Researcher: The target is a CoA-binding protein: MSIDEKTIREFLDKKNVIAVIGVSSDPEKYGNRVFFDLLKGGYKTYAVHKDGGKINNHERYTSIKNLPEKPDVVDIVVPPNITENIVKECKDLGIEKIWMQPGSESQKAIDYCNKNNMKTLYGVCIMVEKER

The starting antibody Fv, numbered sequentially along each chain, is: VH: DVQLQESGPSLVKPSQTLSLTCSVTGDSVSSDFWSWIRKFPGNRLEYMGYVDLDGNAYYNPSLKSRISITRDTSKNQYYLDLNSVTTEDTATYYCANFFLDYWGQGTLVTVSA VL: DIVLTQSPATLSVTPGNSVSLSCRASQSVDFHVHWYQQKSHESPRLLIKYSSSLMSGIPSRFRGRGRGTRFRLSINSVETEDFGMYFCQQLDKRPSTFGGGTKLEIK

Computed backbone of the complex, before any changes:
């Protein structure tokens, strides 16, 4: 388990801007639930999904680079093979905090992040950890 | 902290409409998704449906012709209406938030002639 | 609808011993299973989200695991406060459904 309480607290600092990758427009999907849970928790949060558009009056950006500001934390809620591409994009954008939600973890992505001095969290749900 | 409280009749006659209110305190009903769940005699739980942030309702298909879930943001309440009830609708009814980490105390509704 | 089958229906245990409760889905629900405890005259209490994520305030003796169709809730060194009903819920396929429950009781 890569879980380190200090690292969790750093990722969940209320000043951090969080981008959630994989925010479906379907309110029953995990990525949608994560996005709205973070908003309810008081985090400045952006939704990213290739389809773009709006969900409940929130913009859904098509990519991380299209966000109006650089996020401090990228929270990944996509299949593992897509996660592998997202972490490369994060490196190119200088984003150093990567949280892979349950079901989104890839050992290749974790190894890539470690090699490039990017901090990772995985194996724990951001919605649960923000309530601790 | 969020608190939910069910209110409504404890006895309803067959063929009538069962109407329940959930009063929410500690949070705005417009800031979360809100659910109705019921527990039948014998400990069987059924997820009945929920209302989302825009007030759109989503129902268990087994109930879709009979169920309505609505809300009133000015009263900070949301509601369950279940039409054409039978004795098989006798259950303890719970309101809860979307993630089901906050539940009301539950209210037993008996459907009997 | 996804059927969740919980077994055993009743599990009798002496405090201090460990138990494992089973929840099996009729088709894959990936990791989208929650676990609840319900004691007599109380509302359900959420223990675990998404197969393995332990809720704040729940003792670490509770652990969840599983993916696909087979899920387990383990309780190490059962305490007297743990007796009651346990339910699993899947949230992957509409409509969301619950298992029939396992009653954990004192031996």
């Amino acid at each position: 388990m890569s879980i380190d309480e200090k690292t969790i607290r750093e990722f969940l600092d209320k000043k951090n801007v969080i981008a959630v990758i994989g925010v479906s427009s379907d309110p029953e999907k995990y990525g949608n639930r994560v996005f709205f849970d973070l908003l309810k928790g008081g985090y400045k949060t952006y939704a990213v999904h290739k389809d773009g558009g709006k969900i409940n009056n929130h913009e859904r950006y098509t990519s991380i680079k299209n966000l109006p500001e650089k996020p401090d934390v990228v929270d990944i809620v996509v299949p593992p093979n897509i996660t592998e591409n997202i972490v490369k994009e994060c490196k190119d954008l200088g984003i150093e905090k990567i949280w892979m939600q349950p079901g989104s973890e890839s050992q290749k992505a974790i190894d890539y992040c470690n090699k490039n001095n990017m901090k990772t969290l995985y194996g724990v749900c951001i919605m649960v950890e923000k309530e601790r | 902290d969020v608190q939910l409280q069910e209110s409504g009749p404890s006895l309803v006659k067959p063929s009538q409409t069962l109407s329940l209110t959930c009063s929410v305190t500690g949070d705005s009903v417009s800031s979360d998704f809100w659910s109705w769940i019921r527990k039948f005699p014998g400990n069987r739980l059924e997820y009945m449906g929920y209302v989302d942030l825009d007030g759109n309702a989503y129902y268990n298909p087994s109930l879709k012709s009979r169920i309505s879930i609505t809300r009133d943001t000015s009263k900070n309440q949301y509601y369950l209406d279940l039409n054409s009830v039978t004795t098989e609708d006798t259950a303890t009814y719970y309101c809860a938030n979307f993630f089901l980490d906050y539940w009301g105390q539950g209210t037993l509704v008996t459907v009997s002639a | 609808d996804i059927v969740l089958t919980q077994s055993p229906a009743t599990l009798s245990v002496t405090p201090g011993n460990s138990v494992s409760l089973s929840c099996r889905a009729s088709q894959s629900v990936d990791f989208h299973v929650h676990w609840y405890q319900q004691k007599s005259h109380e509302s359900p209490r959420l223990l675990i989200k998404y197969s393995s994520s332990l809720m704040s305030g729940i003792p670490s003796r509770f652990r969840g695991r599983g993916r696909g169709t087979r899920f387990r809730l383990s309780i190490n060194s059962v305490e007297t406060e743990d007796f009651g009903m346990y339910f699993c819920q899947q949230l992957d396929k509409r409509p969301s459904t619950f298992g029939g429950g396992t009653k954990l009781e004192i031996k």

Modeller: Every structure and binding outcome here comes from prediction rather than measurement.

Researcher: The first step is H:Y50V, with H: and L: marking the antibody's heavy and light chains and target residues left unprefixed. H:Tyr50, in CDR-H2, rests against Glu28 and hydrogen-bonds to it. Would ordering this variant give me a better binder?

Modeller: No, it is predicted to be worse, and its placement on the target is uncertain. Valine is shorter and has no hydroxyl, so it probably cannot hold Glu28 as tyrosine does. The starting design remains the template, meaning the best so far, on which each change is made.

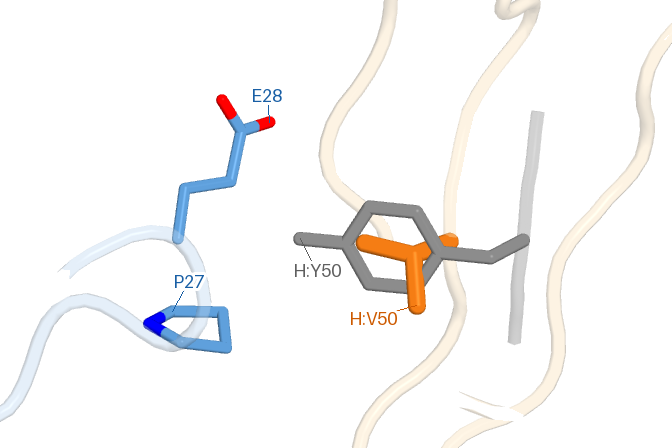
H:Y50V is shown near Pro27 and Glu28, with the old side chain gray, the new one orange and target residues blue. Here and below, any dashes link polar atoms that lie close in one sampled model; the text follows the consensus of the predictions, so the two can differ.

Researcher: L:Tyr50, in CDR-L2, lies against Tyr30 and Met127 and hydrogen-bonds to Arg33. Where does L:Y50N land relative to the template?

Modeller: Far below it in the predictions, with no reliable bound arrangement. Asparagine can form hydrogen bonds, but likely lacks the reach and broad surface to span these residues.

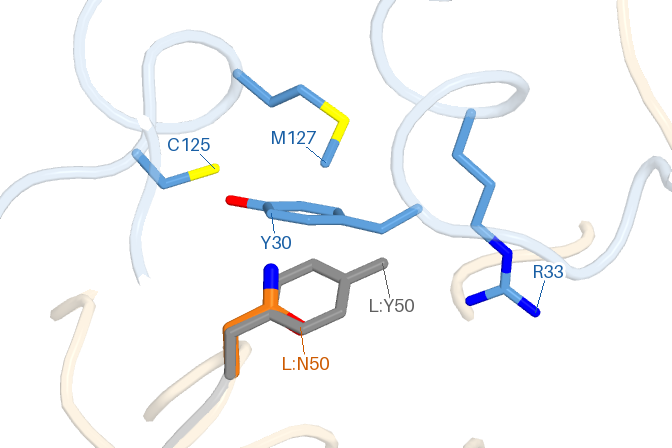
L:Y50N is overlaid on the template's pose beside Tyr30, Arg33, Cys125 and Met127.

Researcher: H:Asp32 in CDR-H1 forms a salt bridge with Lys40, and H:Asp54 in CDR-H2 touches and hydrogen-bonds to Asn56. How does H:D32K + H:D54T + L:Y50D, which also replaces that same light-chain tyrosine, alter recognition of the target?

Modeller: Predicted recognition worsens sharply, and the new contacts cannot be assigned. Lysine may repel Lys40, and losing the tyrosine ring is a plausible cost, but this step cannot separate the three changes.

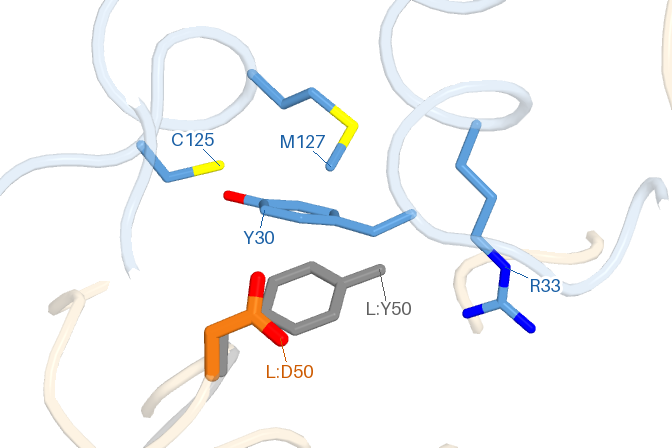
L:Y50D is overlaid on the template's pose beside Tyr30, Arg33, Cys125 and Met127.

Researcher: L:Leu91, in CDR-L3, only grazes Glu28 and Arg33. Would L:L91P give me a better binder than I have now?

Modeller: No, a much worse one is expected, without a dependable pose. Such faint contacts do not explain the drop. Proline restricts the backbone and removes its amide hydrogen, so it may distort the loop.

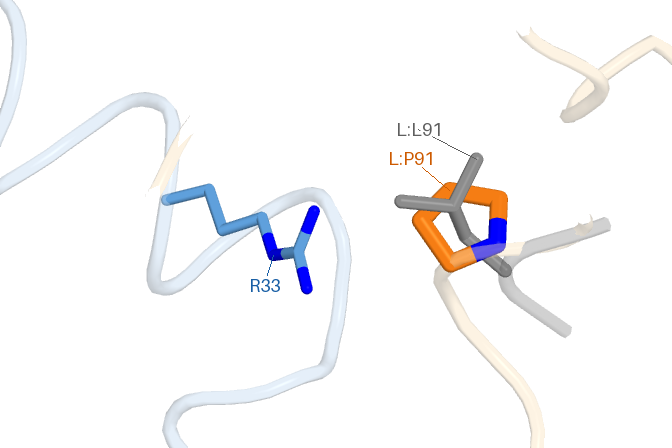
L:L91P is shown with the target's Arg33.

Researcher: In the same loop, L:Arg94 forms salt bridges with Asp26 and Glu28 and lies along Glu28. Where does L:R94Y land?

Modeller: Far below the template, as modelled, and how it would sit is unclear. Neutral tyrosine presumably cannot replace a positive charge facing these acidic residues.

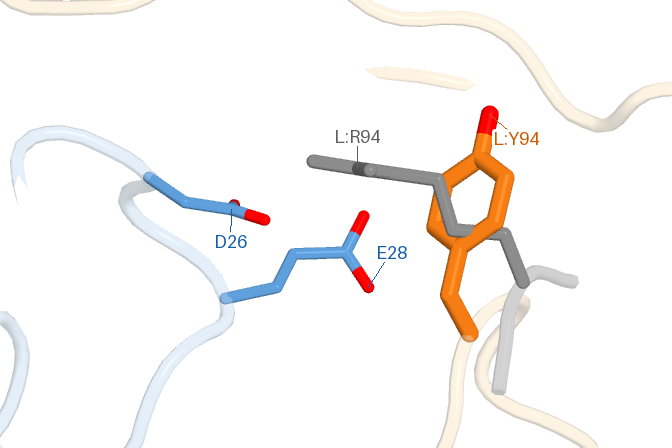
L:R94Y is shown with Asp26 and Glu28.

Researcher: H:Ser31 in CDR-H1 brushes Lys40, H:Tyr58 in CDR-H2 leans on Pro27, and H:Phe98 in CDR-H3 sits against Glu28 and Arg33. What does H:S31W + H:Y58R + H:F98Y do to recognition?

Modeller: It worsens in the prediction, which offers no trustworthy geometry. Added bulk or a poorly accommodated hydroxyl could contribute, but no single change can be blamed.

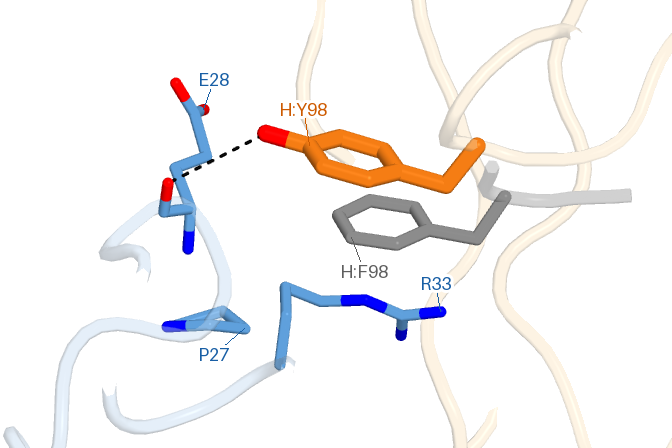
H:F98Y is shown with Pro27, Glu28 and Arg33.

Researcher: H:D32W replaces the aspartate that pairs with Lys40. Would ordering it get me a better binder?

Modeller: Yes, a better one is predicted, and it becomes the template. H:Trp32 lies against Phe36 and Lys40, and neighbouring H:Phe33 gains contact with Phe36, although the backbone hydrogen bond between L:Leu54 and Arg132 is lost. Covering an aromatic ring and lysine's hydrocarbon stem probably outweighs the salt bridge.

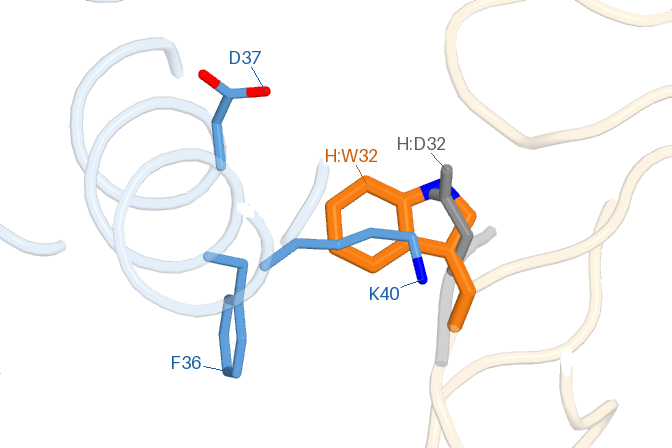
H:D32W is shown with Phe36, Asp37 and Lys40.

Researcher: In this template, H:Tyr50 touches Pro27 as well as Glu28 and retains its hydrogen bond. Where does H:Y50G fall by comparison?

Modeller: Far below, by prediction, with no settled pose. Glycine removes the side chain and may loosen the backbone. As with valine, the likely cost is losing the ring and hydroxyl at Glu28.

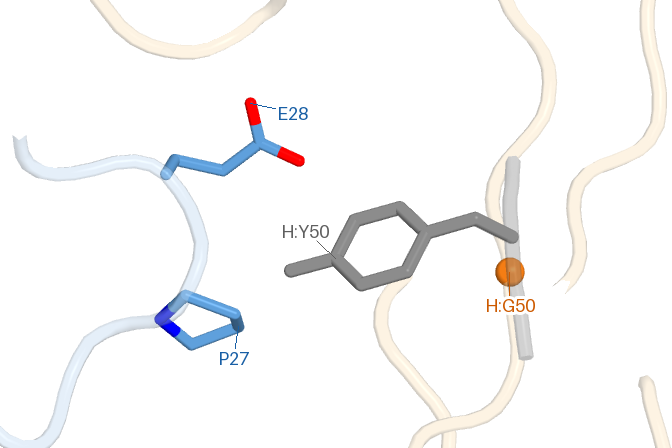
H:Y50G is shown with Pro27 and Glu28.

Researcher: L:R94F puts phenylalanine in place of the arginine bridging Asp26 and Glu28. How does recognition respond?

Modeller: Computed recognition worsens greatly. L:Phe94 still rests against Glu28, but the salt bridges are gone. Together with the tyrosine variant, this suggests that the acidic loop needs a countercharge more than mere contact.

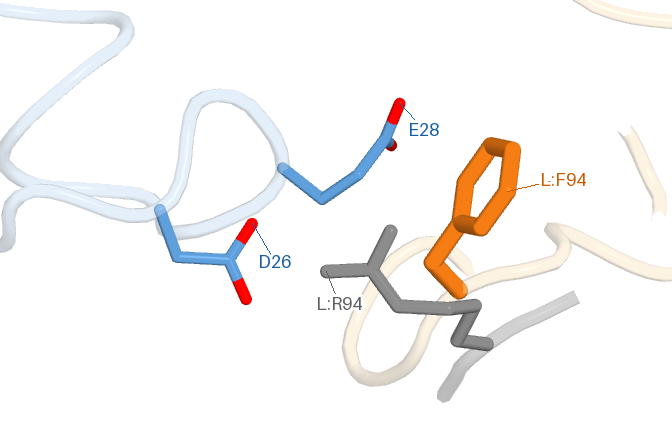
L:R94F is shown with Asp26 and Glu28.

Researcher: Consider H:S31E + H:F33W + L:K49W. In CDR-H1, H:Ser31 skims Lys40 and H:Phe33 contacts Phe36, while the framework residue L:Lys49 meets Val128. Would this be a better binder to order?

Modeller: Yes, it is expected to be better, and all three changes join H:D32W in the template. H:Trp33 spans Pro27 and Phe36, L:Trp49 covers Met127 and Val128, and H:Glu31 still hardly reaches Lys40. Broader nonpolar contact is a plausible reason, though the contribution of each change is unknown.

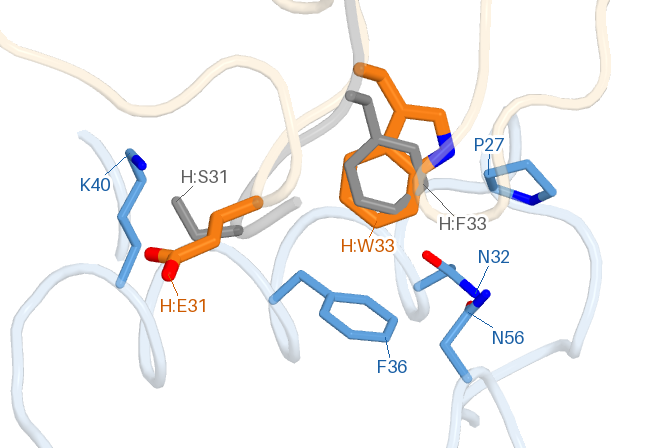
H:F33W and H:S31E are shown with Pro27, Asn32, Phe36, Lys40 and Asn56.

Researcher: L:L91E changes the leucine that sits at the fringe of Glu28 and Arg33. Where does it land against the template?

Modeller: Above it in the predictions, so it is carried forward. L:Glu91 forms a salt bridge with Arg33, while H:Tyr50 loses contact with Pro27 and L:Tyr50 with Met127. The charge pair seems to repay those losses, and glutamate imposes none of proline's backbone restraint.

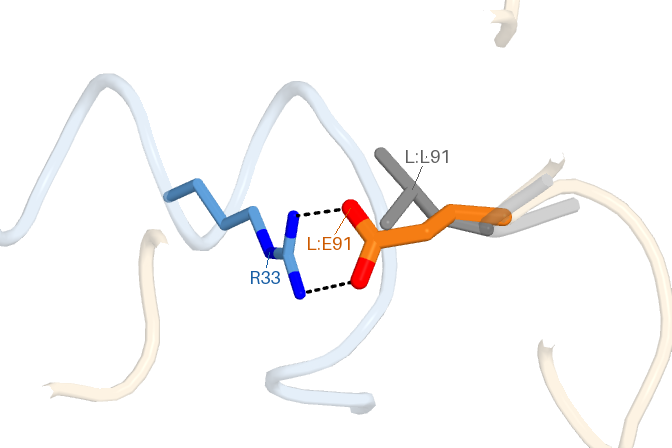
L:L91E is shown with Arg33.

Researcher: H:Tyr58 now has no consistent contact with the target. How does H:Y58L alter recognition?

Modeller: Modelled recognition improves, and the change enters the template. H:Leu58 makes only glancing contact with Glu28, so the contacts do not explain the gain.

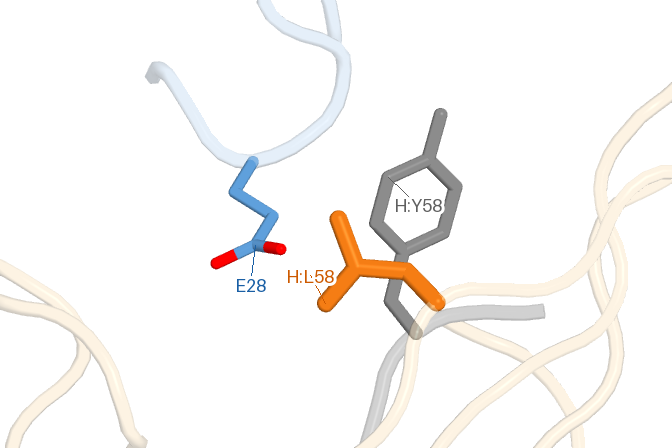
H:Y58L is shown with Glu28.

Researcher: H:Phe99, in CDR-H3, nestles against Arg33, Asp37 and Met127. Would ordering H:F99W give me a better binder?

Modeller: No, a far worse one is predicted. H:Trp99 keeps Arg33 and Asp37 but loses Met127. The hydrogen bond from H:Asp54 to Asn56 also disappears, as does the backbone bond between L:Leu54 and Arg132, which is present again in the template. The larger ring may fit poorly and shift the whole interface.

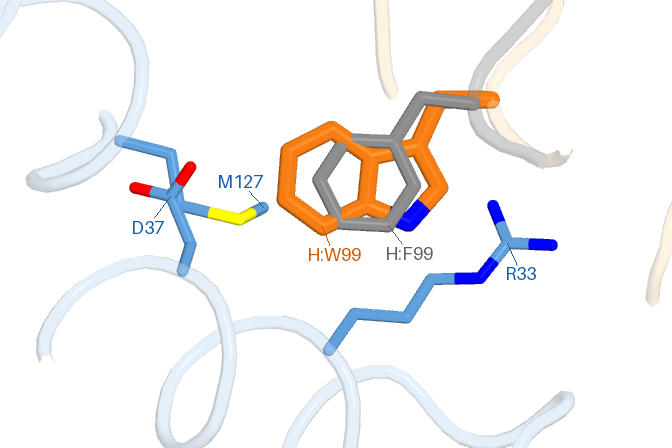
H:F99W is shown with Arg33, Asp37 and Met127.

Researcher: L:Tyr50 currently lies against Tyr30 and hydrogen-bonds to Arg33. Where does L:Y50R stand relative to the template?

Modeller: Far below it, as computed, with no credible placement. Arginine may repel Arg33, but the feature shared with the asparagine and aspartate variants is loss of the tyrosine, whose ring and hydroxyl probably suit this site.

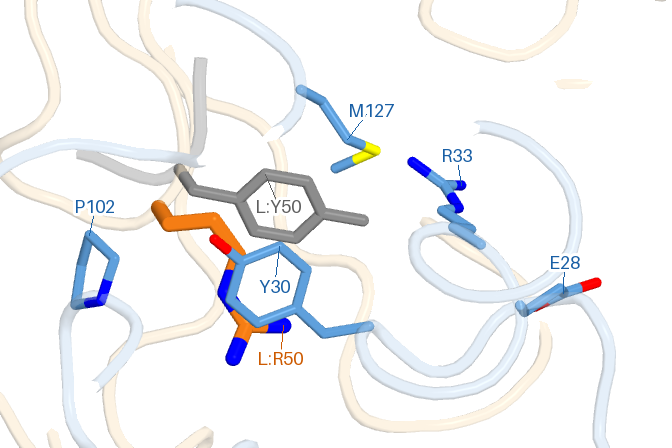
L:Y50R is shown with Glu28, Tyr30, Arg33, Pro102 and Met127.

Researcher: H:Tyr50 still touches Glu28 and hydrogen-bonds to it. How does H:Y50K affect recognition?

Modeller: Predicted recognition becomes much worse, and the bound geometry is unresolved. Lysine could in principle pair with Glu28, but a flexible charged chain apparently cannot stand in for a rigid ring that positions a hydroxyl, which valine and glycine also lack.

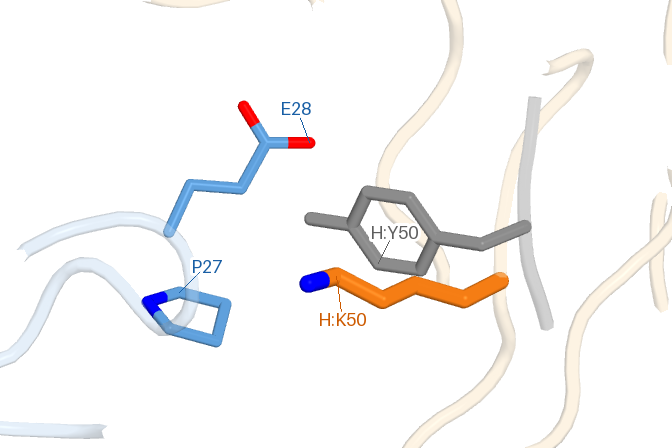
H:Y50K is shown with Pro27 and Glu28.

Researcher: Which design is best overall?

Modeller: The one carrying H:S31E + H:D32W + H:F33W + H:Y58L + L:K49W + L:L91E. It is predicted to be far better than the start, with a confidently modelled interface: VH: DVQLQESGPSLVKPSQTLSLTCSVTGDSVSEWWWSWIRKFPGNRLEYMGYVDLDGNALYNPSLKSRISITRDTSKNQYYLDLNSVTTEDTATYYCANFFLDYWGQGTLVTVSA VL: DIVLTQSPATLSVTPGNSVSLSCRASQSVDFHVHWYQQKSHESPRLLIWYSSSLMSGIPSRFRGRGRGTRFRLSINSVETEDFGMYFCQQEDKRPSTFGGGTKLEIK

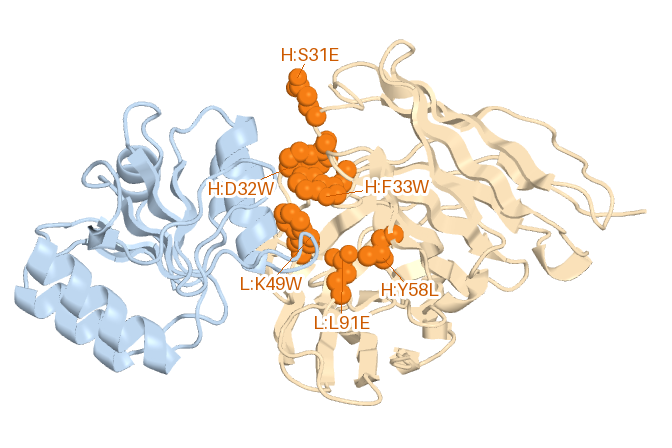
The final complex is shown with the target pale blue, the binder pale orange and side chains that differ from the start as orange spheres.

Researcher: What does this target want from a binder?

Modeller: The predictions favor matched charges surrounded by aromatic contact. The charges are positive L:Arg94 at Asp26 and Glu28, acidic L:Glu91 at Arg33, and H:Asp27 at Lys40, though no step probes that last pair.

They favor tyrosine at H:50 for Glu28 and at L:50 for Tyr30 and Arg33, and phenylalanine over tryptophan at H:99. Tryptophan suits H:32, against Phe36 and Lys40. H:Trp33 at Pro27 and Phe36 and L:Trp49 at Met127 are supported only as a group with H:Glu31, while H:Leu58 is preferred for unclear reasons. H:Phe98 at Pro27 and Glu28 and L:Phe31 at Tyr30, Pro102 and Gly103 add further aromatic contact, but neither is varied alone.

The predictions argue against replacing either of those tyrosines, trading the charge at L:94 for a neutral ring, putting proline at L:91 or enlarging H:Phe99.